# A nanobody against a Geobacteraceae DUF2917 protein

The surface in question is a stretch of beta strands and neighboring loops, where aromatic side chains lie among small polar and charged ones. It belongs to a DUF2917 domain-containing protein from Geobacteraceae, and the sequence used here may be just one domain of it.

Target: MEIGLDNGAVLGIDGRGQGFVLRCLAGCLWVTRGDGRDYFIKAGKTMEFGRSDSVVVEAWGEARVLFVTPVGKEREGIVAPAWHLVSTP

The binder is a 117-residue nanobody, with CDR1, CDR2 and CDR3 as its variable loops.

Starting binder: QVQLVESGGGLVQAGGSLRLSCAASGISLSYAGMAWYRQDPGKQRALVARIFMSGLTLYDDSVKGRFTISRDNAKNTVHLQMNSLKPEDTAVYYCNAADPEYEARYWGQGTQVTVSS

Residues are numbered sequentially along each chain, without an antibody numbering scheme. All structures and binding changes here are computed, and none is confirmed by measurement.

Each candidate adds mutations to the template, meaning the best design so far. Mutations always refer to the binder. The first template is the starting sequence, which has no reliable modelled position on the target.

## Across the three CDR loops

The likely effect of P100N with R105L is that binding gets weaker. CDR3 trades a rigid proline for a polar amide, and a positive charge for a hydrophobic branch. Neither version docks convincingly, so no contact explains the drop.

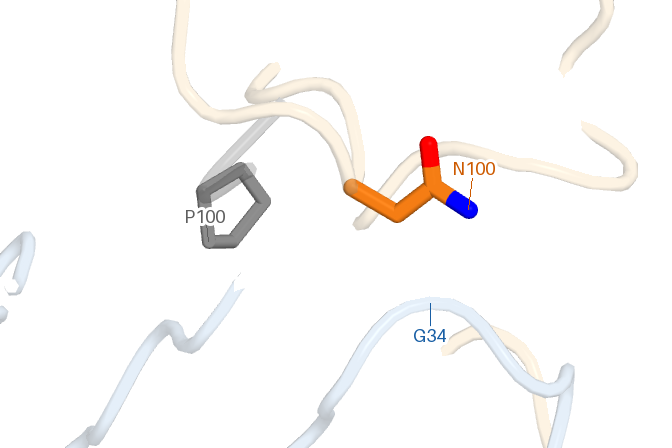
P100N near target Gly34, with the old binder laid onto the new pose; in the close-ups, old side chains are gray, new ones orange and target residues blue. The close-ups each come from a single predicted structure, whose polar contacts are dashed; the discussion ignores those that don't recur across predictions.

Predicted affinity after F52M with R105P is reduced. A flexible methionine replaces an aromatic ring in CDR2, while proline removes a charge and constrains the CDR3 backbone. The pose remains uncertain, and neither mutation can be singled out.

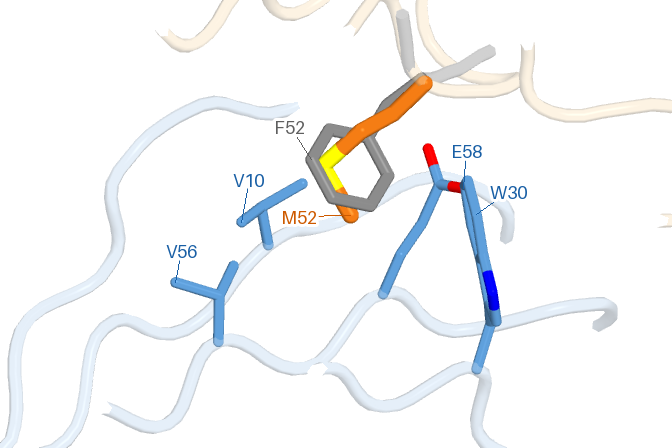
F52M with target Val10, Trp30, Val56 and Glu58.

Relative to the template, R50K with L56R seems to disfavor complex formation in the model. Together they make CDR2 more positive and less hydrophobic, but without a dependable pose the cause stays unknown.

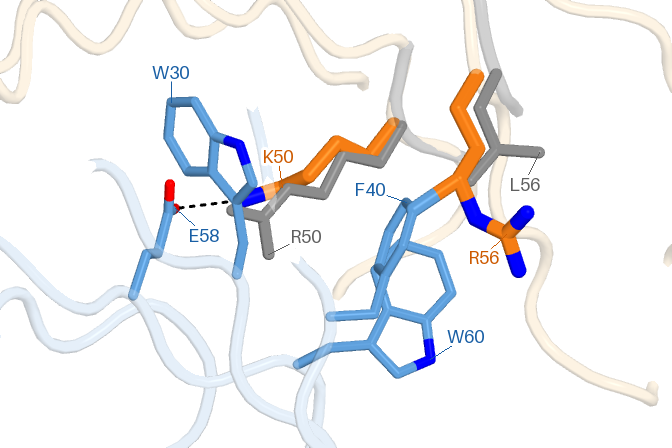
R50K and L56R with target Trp30, Phe40, Glu58 and Trp60, the old binder laid onto the new pose.

Put simply, G33T with P100L is expected to make the binder stick less tightly. CDR1 gains a side chain where it had none, and CDR3 gets a larger, freer one. Both could reshape their loops, though the model again cannot place the binder.

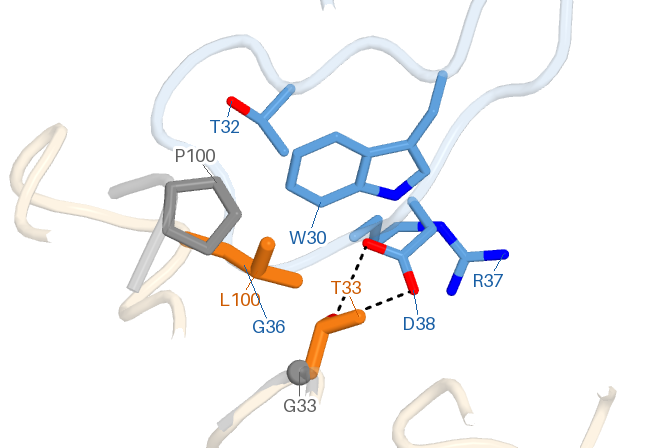
P100L and G33T with target Trp30, Thr32 and Gly36 to Asp38, the old binder laid onto the new pose.

With G33I and L56P, computed affinity is compromised. Isoleucine in CDR1 and proline in CDR2 both restrict the backbone, and there is still no trustworthy interface to interpret. The starting sequence remains the template.

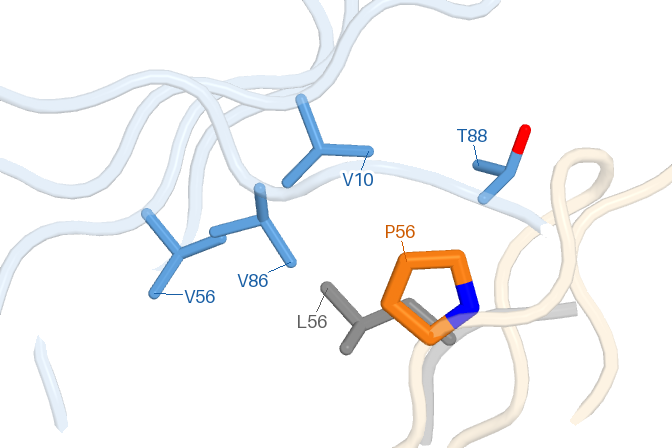
L56P with target Val10, Val56, Val86 and Thr88.

## CDR2 and the target's strands

The likely effect of F52Y with E101Y is that binding gets much stronger. A well-defined pose appears. In CDR2, Tyr52 rests against target Trp30, Thr32, Val56 and Glu58, and forms a hydrogen bond to Thr32. In CDR3, Tyr101 makes a backbone hydrogen bond with target Lys42.

Tyrosine keeps phenylalanine's ring and adds a hydroxyl, which plausibly suits a patch that is partly hydrophobic and partly polar. Removing the charge of binder Glu101 may also matter, so the credit belongs to the pair. This candidate becomes the template.

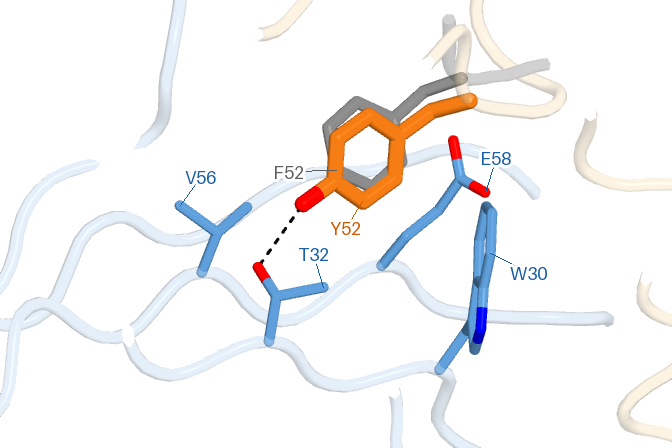
F52Y with target Trp30, Thr32, Val56 and Glu58.

Predicted affinity after Y52F with Y101N is sharply reduced. The reliable pose disappears as position 52 loses its hydroxyl and position 101 its ring. This fits a role for the hydrogen bond to target Thr32, but the two tyrosines leave together, just as they arrived, so their contributions cannot be separated. The template keeps both.

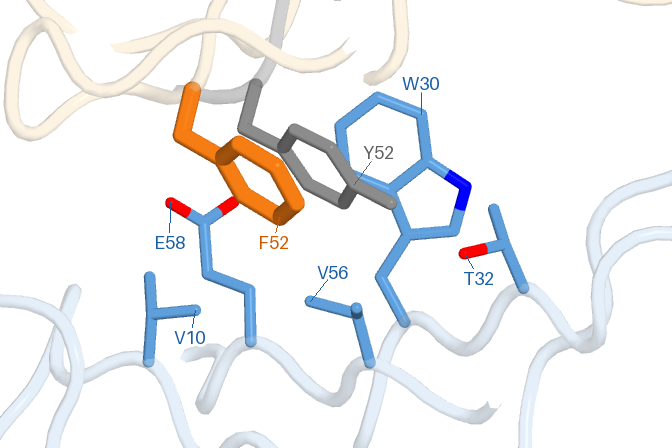
Y52F with target Val10, Trp30, Thr32, Val56 and Glu58.

Compared with the template, M53K is predicted to disfavor the complex. Binder Met53, in CDR2, lies against target Glu58 and Trp60 and makes a backbone hydrogen bond with Glu58. Lysine keeps that bond and the Trp60 contact, and adds a hydrogen bond to target Asn7, but no longer packs against Glu58.

A positive charge near a glutamate looks attractive, yet no salt bridge forms. The new hydrogen bond probably fails to repay the lost packing and the cost of partly shielding a charge from water. Met53 stays.

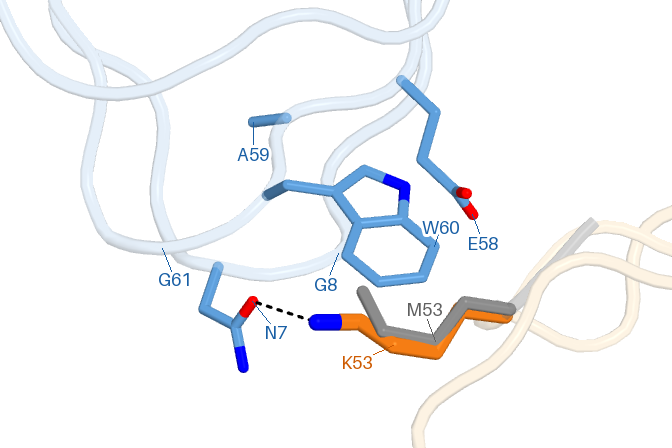
M53K with target Asn7, Gly8 and Glu58 to Gly61.

## CDR3 and the aromatic patch

A98V with P100A should make the binder stick more tightly, according to the model. These CDR3 positions keep their partners: residue 98 touches target Trp30 and Phe40, and residue 100 touches those rings and Trp60. Nearby, binder Glu103 gains a salt bridge to target Lys42.

Valine may fill the space against the rings better, while replacing proline may let the loop settle and bring Glu103 into reach. Neither mutation is tested alone, and both enter the template.

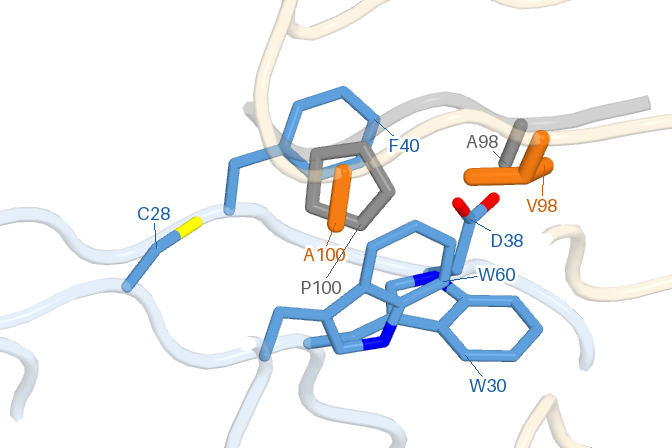
P100A and A98V with target Cys28, Trp30, Asp38, Phe40 and Trp60.

For M53K with R105K, modelled affinity is badly compromised. Lys53 makes the same exchange as before, gaining target Asn7 and giving up packing on Glu58. In CDR3, Arg105 has a salt bridge to target Asp38, a hydrogen bond to that residue's backbone, and contact with Phe40. Lys105 still touches both residues but loses both polar links.

Arginine's broad, flat tip can donate hydrogen bonds in several directions, which lysine's compact tip may not reproduce here. The drop exceeds that of M53K alone, suggesting an added cost from R105K, although the template has changed in between. Neither is kept.

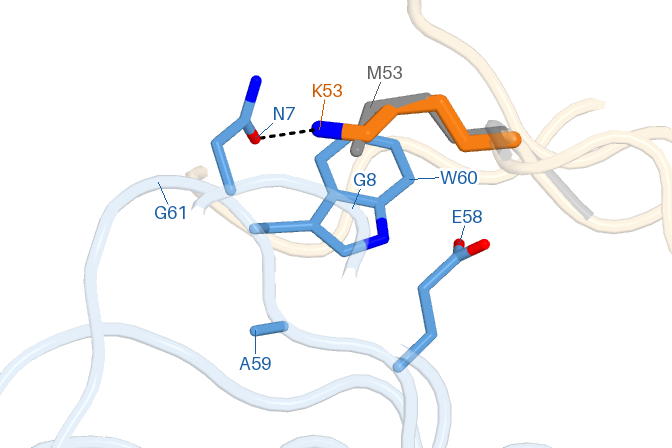
M53K with target Asn7, Gly8, Glu58, Ala59, Trp60 and Gly61.

## CDR1 at the rim, CDR3 at target Asp38

The likely effect of A32Y is that binding gets much weaker. Binder Ala32, in CDR1, only grazes target Trp60, and tyrosine does no more. The contacts do not explain the loss; perhaps the large ring disturbs the binder's own loop packing. Ala32 stays.

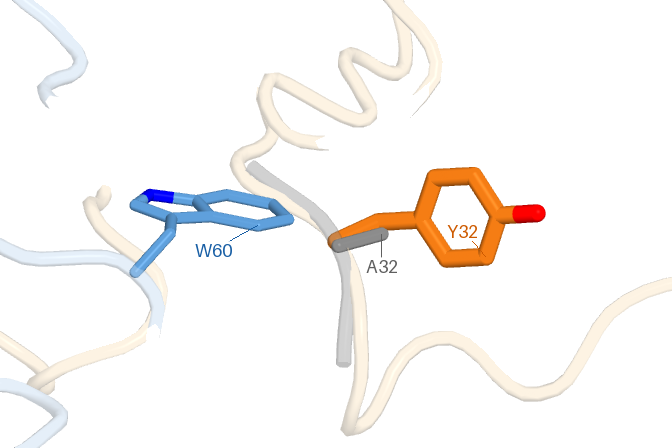
A32Y with target Trp60.

Predicted affinity after Y31D with R105K is greatly reduced. Position 31 in CDR1 just brushes target Trp60 with either side chain. Lys105 again loses the salt bridge and hydrogen bond to target Asp38, and this time the Phe40 contact too.

The changes spread. Binder Ser54 loses contact with target Thr88, and binder Ala100 with target Trp30. Binder Tyr101 gains packing on target Trp60 and hydrogen bonds to the backbone of Trp60 and Gly61, evidently without making up the difference. The template is unchanged.

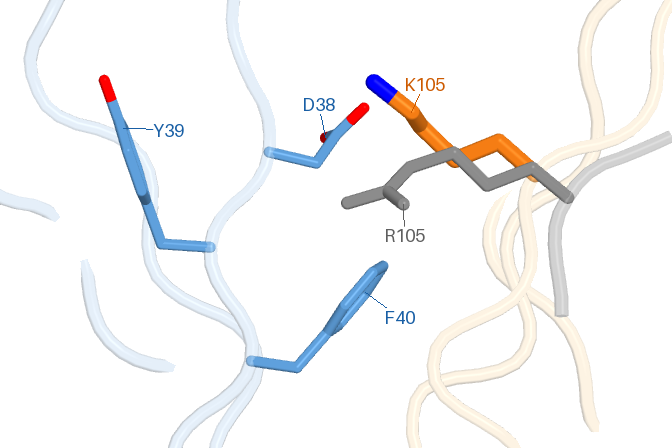
R105K with target Asp38, Tyr39 and Phe40.

## The edges of CDR2 and CDR1

Relative to the template, L58T seems to favor complex formation in the model. This CDR2 position has no consistent contact with the target as leucine or threonine, so the gain has no direct explanation. Threonine is more polar and is comfortable in beta strands, so it may support the neighboring loop. Thr58 joins the template.

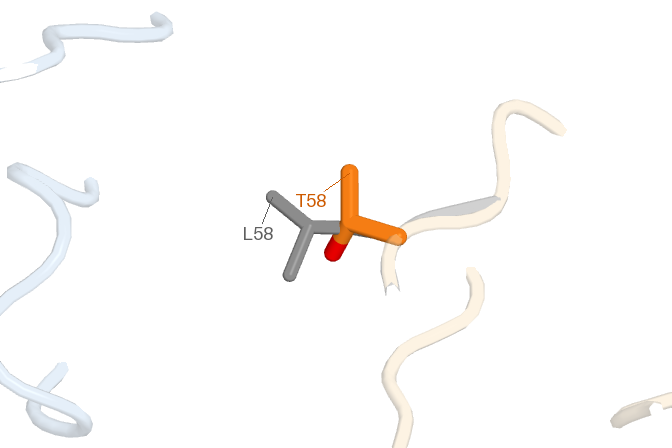
L58T, with no target residue close enough to be drawn.

With T57L, the binder is expected to stick about as tightly as before. Neither side chain at this CDR2 position holds a contact with the target, so the added hydrophobic surface presumably has nothing to work on. The template keeps Thr57.

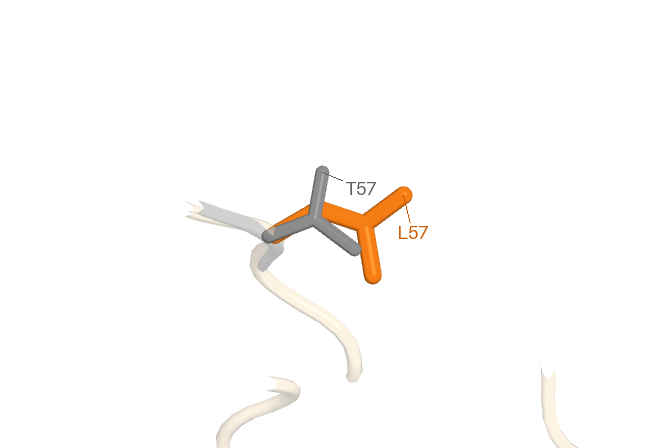
T57L, with no target residue near enough to show.

For S28T with Y31D, computed affinity is essentially unaltered. In CDR1, position 28 makes no lasting target contact before or after, and position 31 still only skims target Trp60. Neither mutation is carried forward.

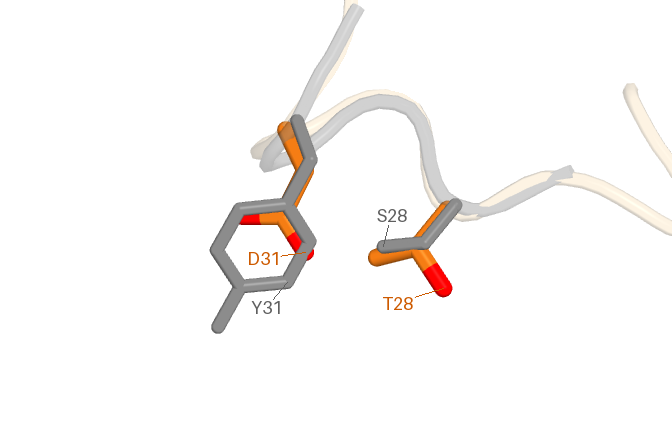
Y31D and S28T, with no target residue within drawing range.

The likely effect of Y31D alone is that binding gets neither stronger nor weaker. The faint contact with target Trp60 persists, while binder framework residue Tyr37 loses its hydrogen bond to the backbone of target Gly36 at no evident cost. The template keeps Tyr31.

This tolerance points to R105K as the main cause of the earlier loss with Y31D and R105K, though that comparison predates L58T.

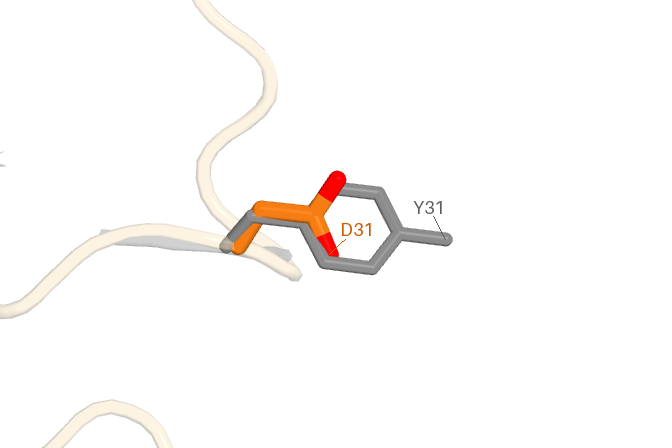
Y31D, with no target residue close enough to appear.

## The assembled interface

The best design carries F52Y, L58T, A98V, P100A and E101Y. It has a confidently modelled interface and is predicted to bind far better than the starting binder.

Final binder: QVQLVESGGGLVQAGGSLRLSCAASGISLSYAGMAWYRQDPGKQRALVARIYMSGLTTYDDSVKGRFTISRDNAKNTVHLQMNSLKPEDTAVYYCNAVDAYYEARYWGQGTQVTVSS

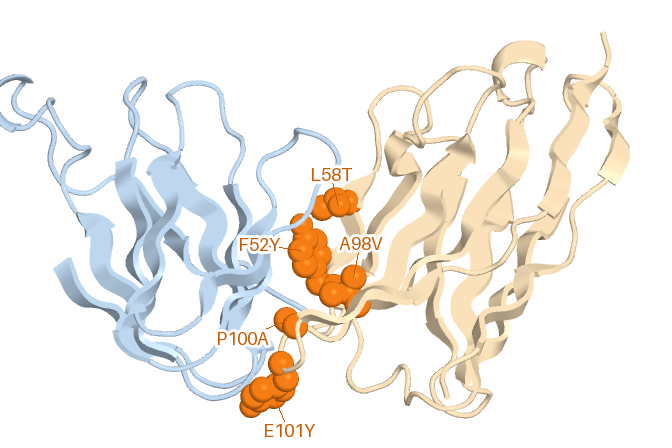
The whole final complex, with the target pale blue, the binder pale orange and side chains that differ from the start as orange spheres.

## What this target wants

The predictions favor covering target Trp30, Phe40 and Trp60 with compact nonpolar side chains, here Val98 and Ala100 in CDR3. Beside them, the model favors acidic Glu103 opposite target Lys42, and arginine at binder position 105 to hold target Asp38.

In CDR2, the favored arrangement has Tyr52 packing against target Trp30 and hydrogen bonding to Thr32, with uncharged Met53 against target Glu58 and Trp60. Binder Arg50, Ser54 and Leu56 extend the contact, the latter two reaching target Thr88 and Val86. Binder Tyr101 and Thr58 are worth retaining even without steady contacts in the final model, although Tyr101 is only ever tested alongside Tyr52.

The predictions argue against lysine at binder positions 53 and 105, a large ring at 32, and removing the tyrosines at 52 and 101 together. Binder positions 28, 31 and 57 tolerate the substitutions tried but show no predicted gain.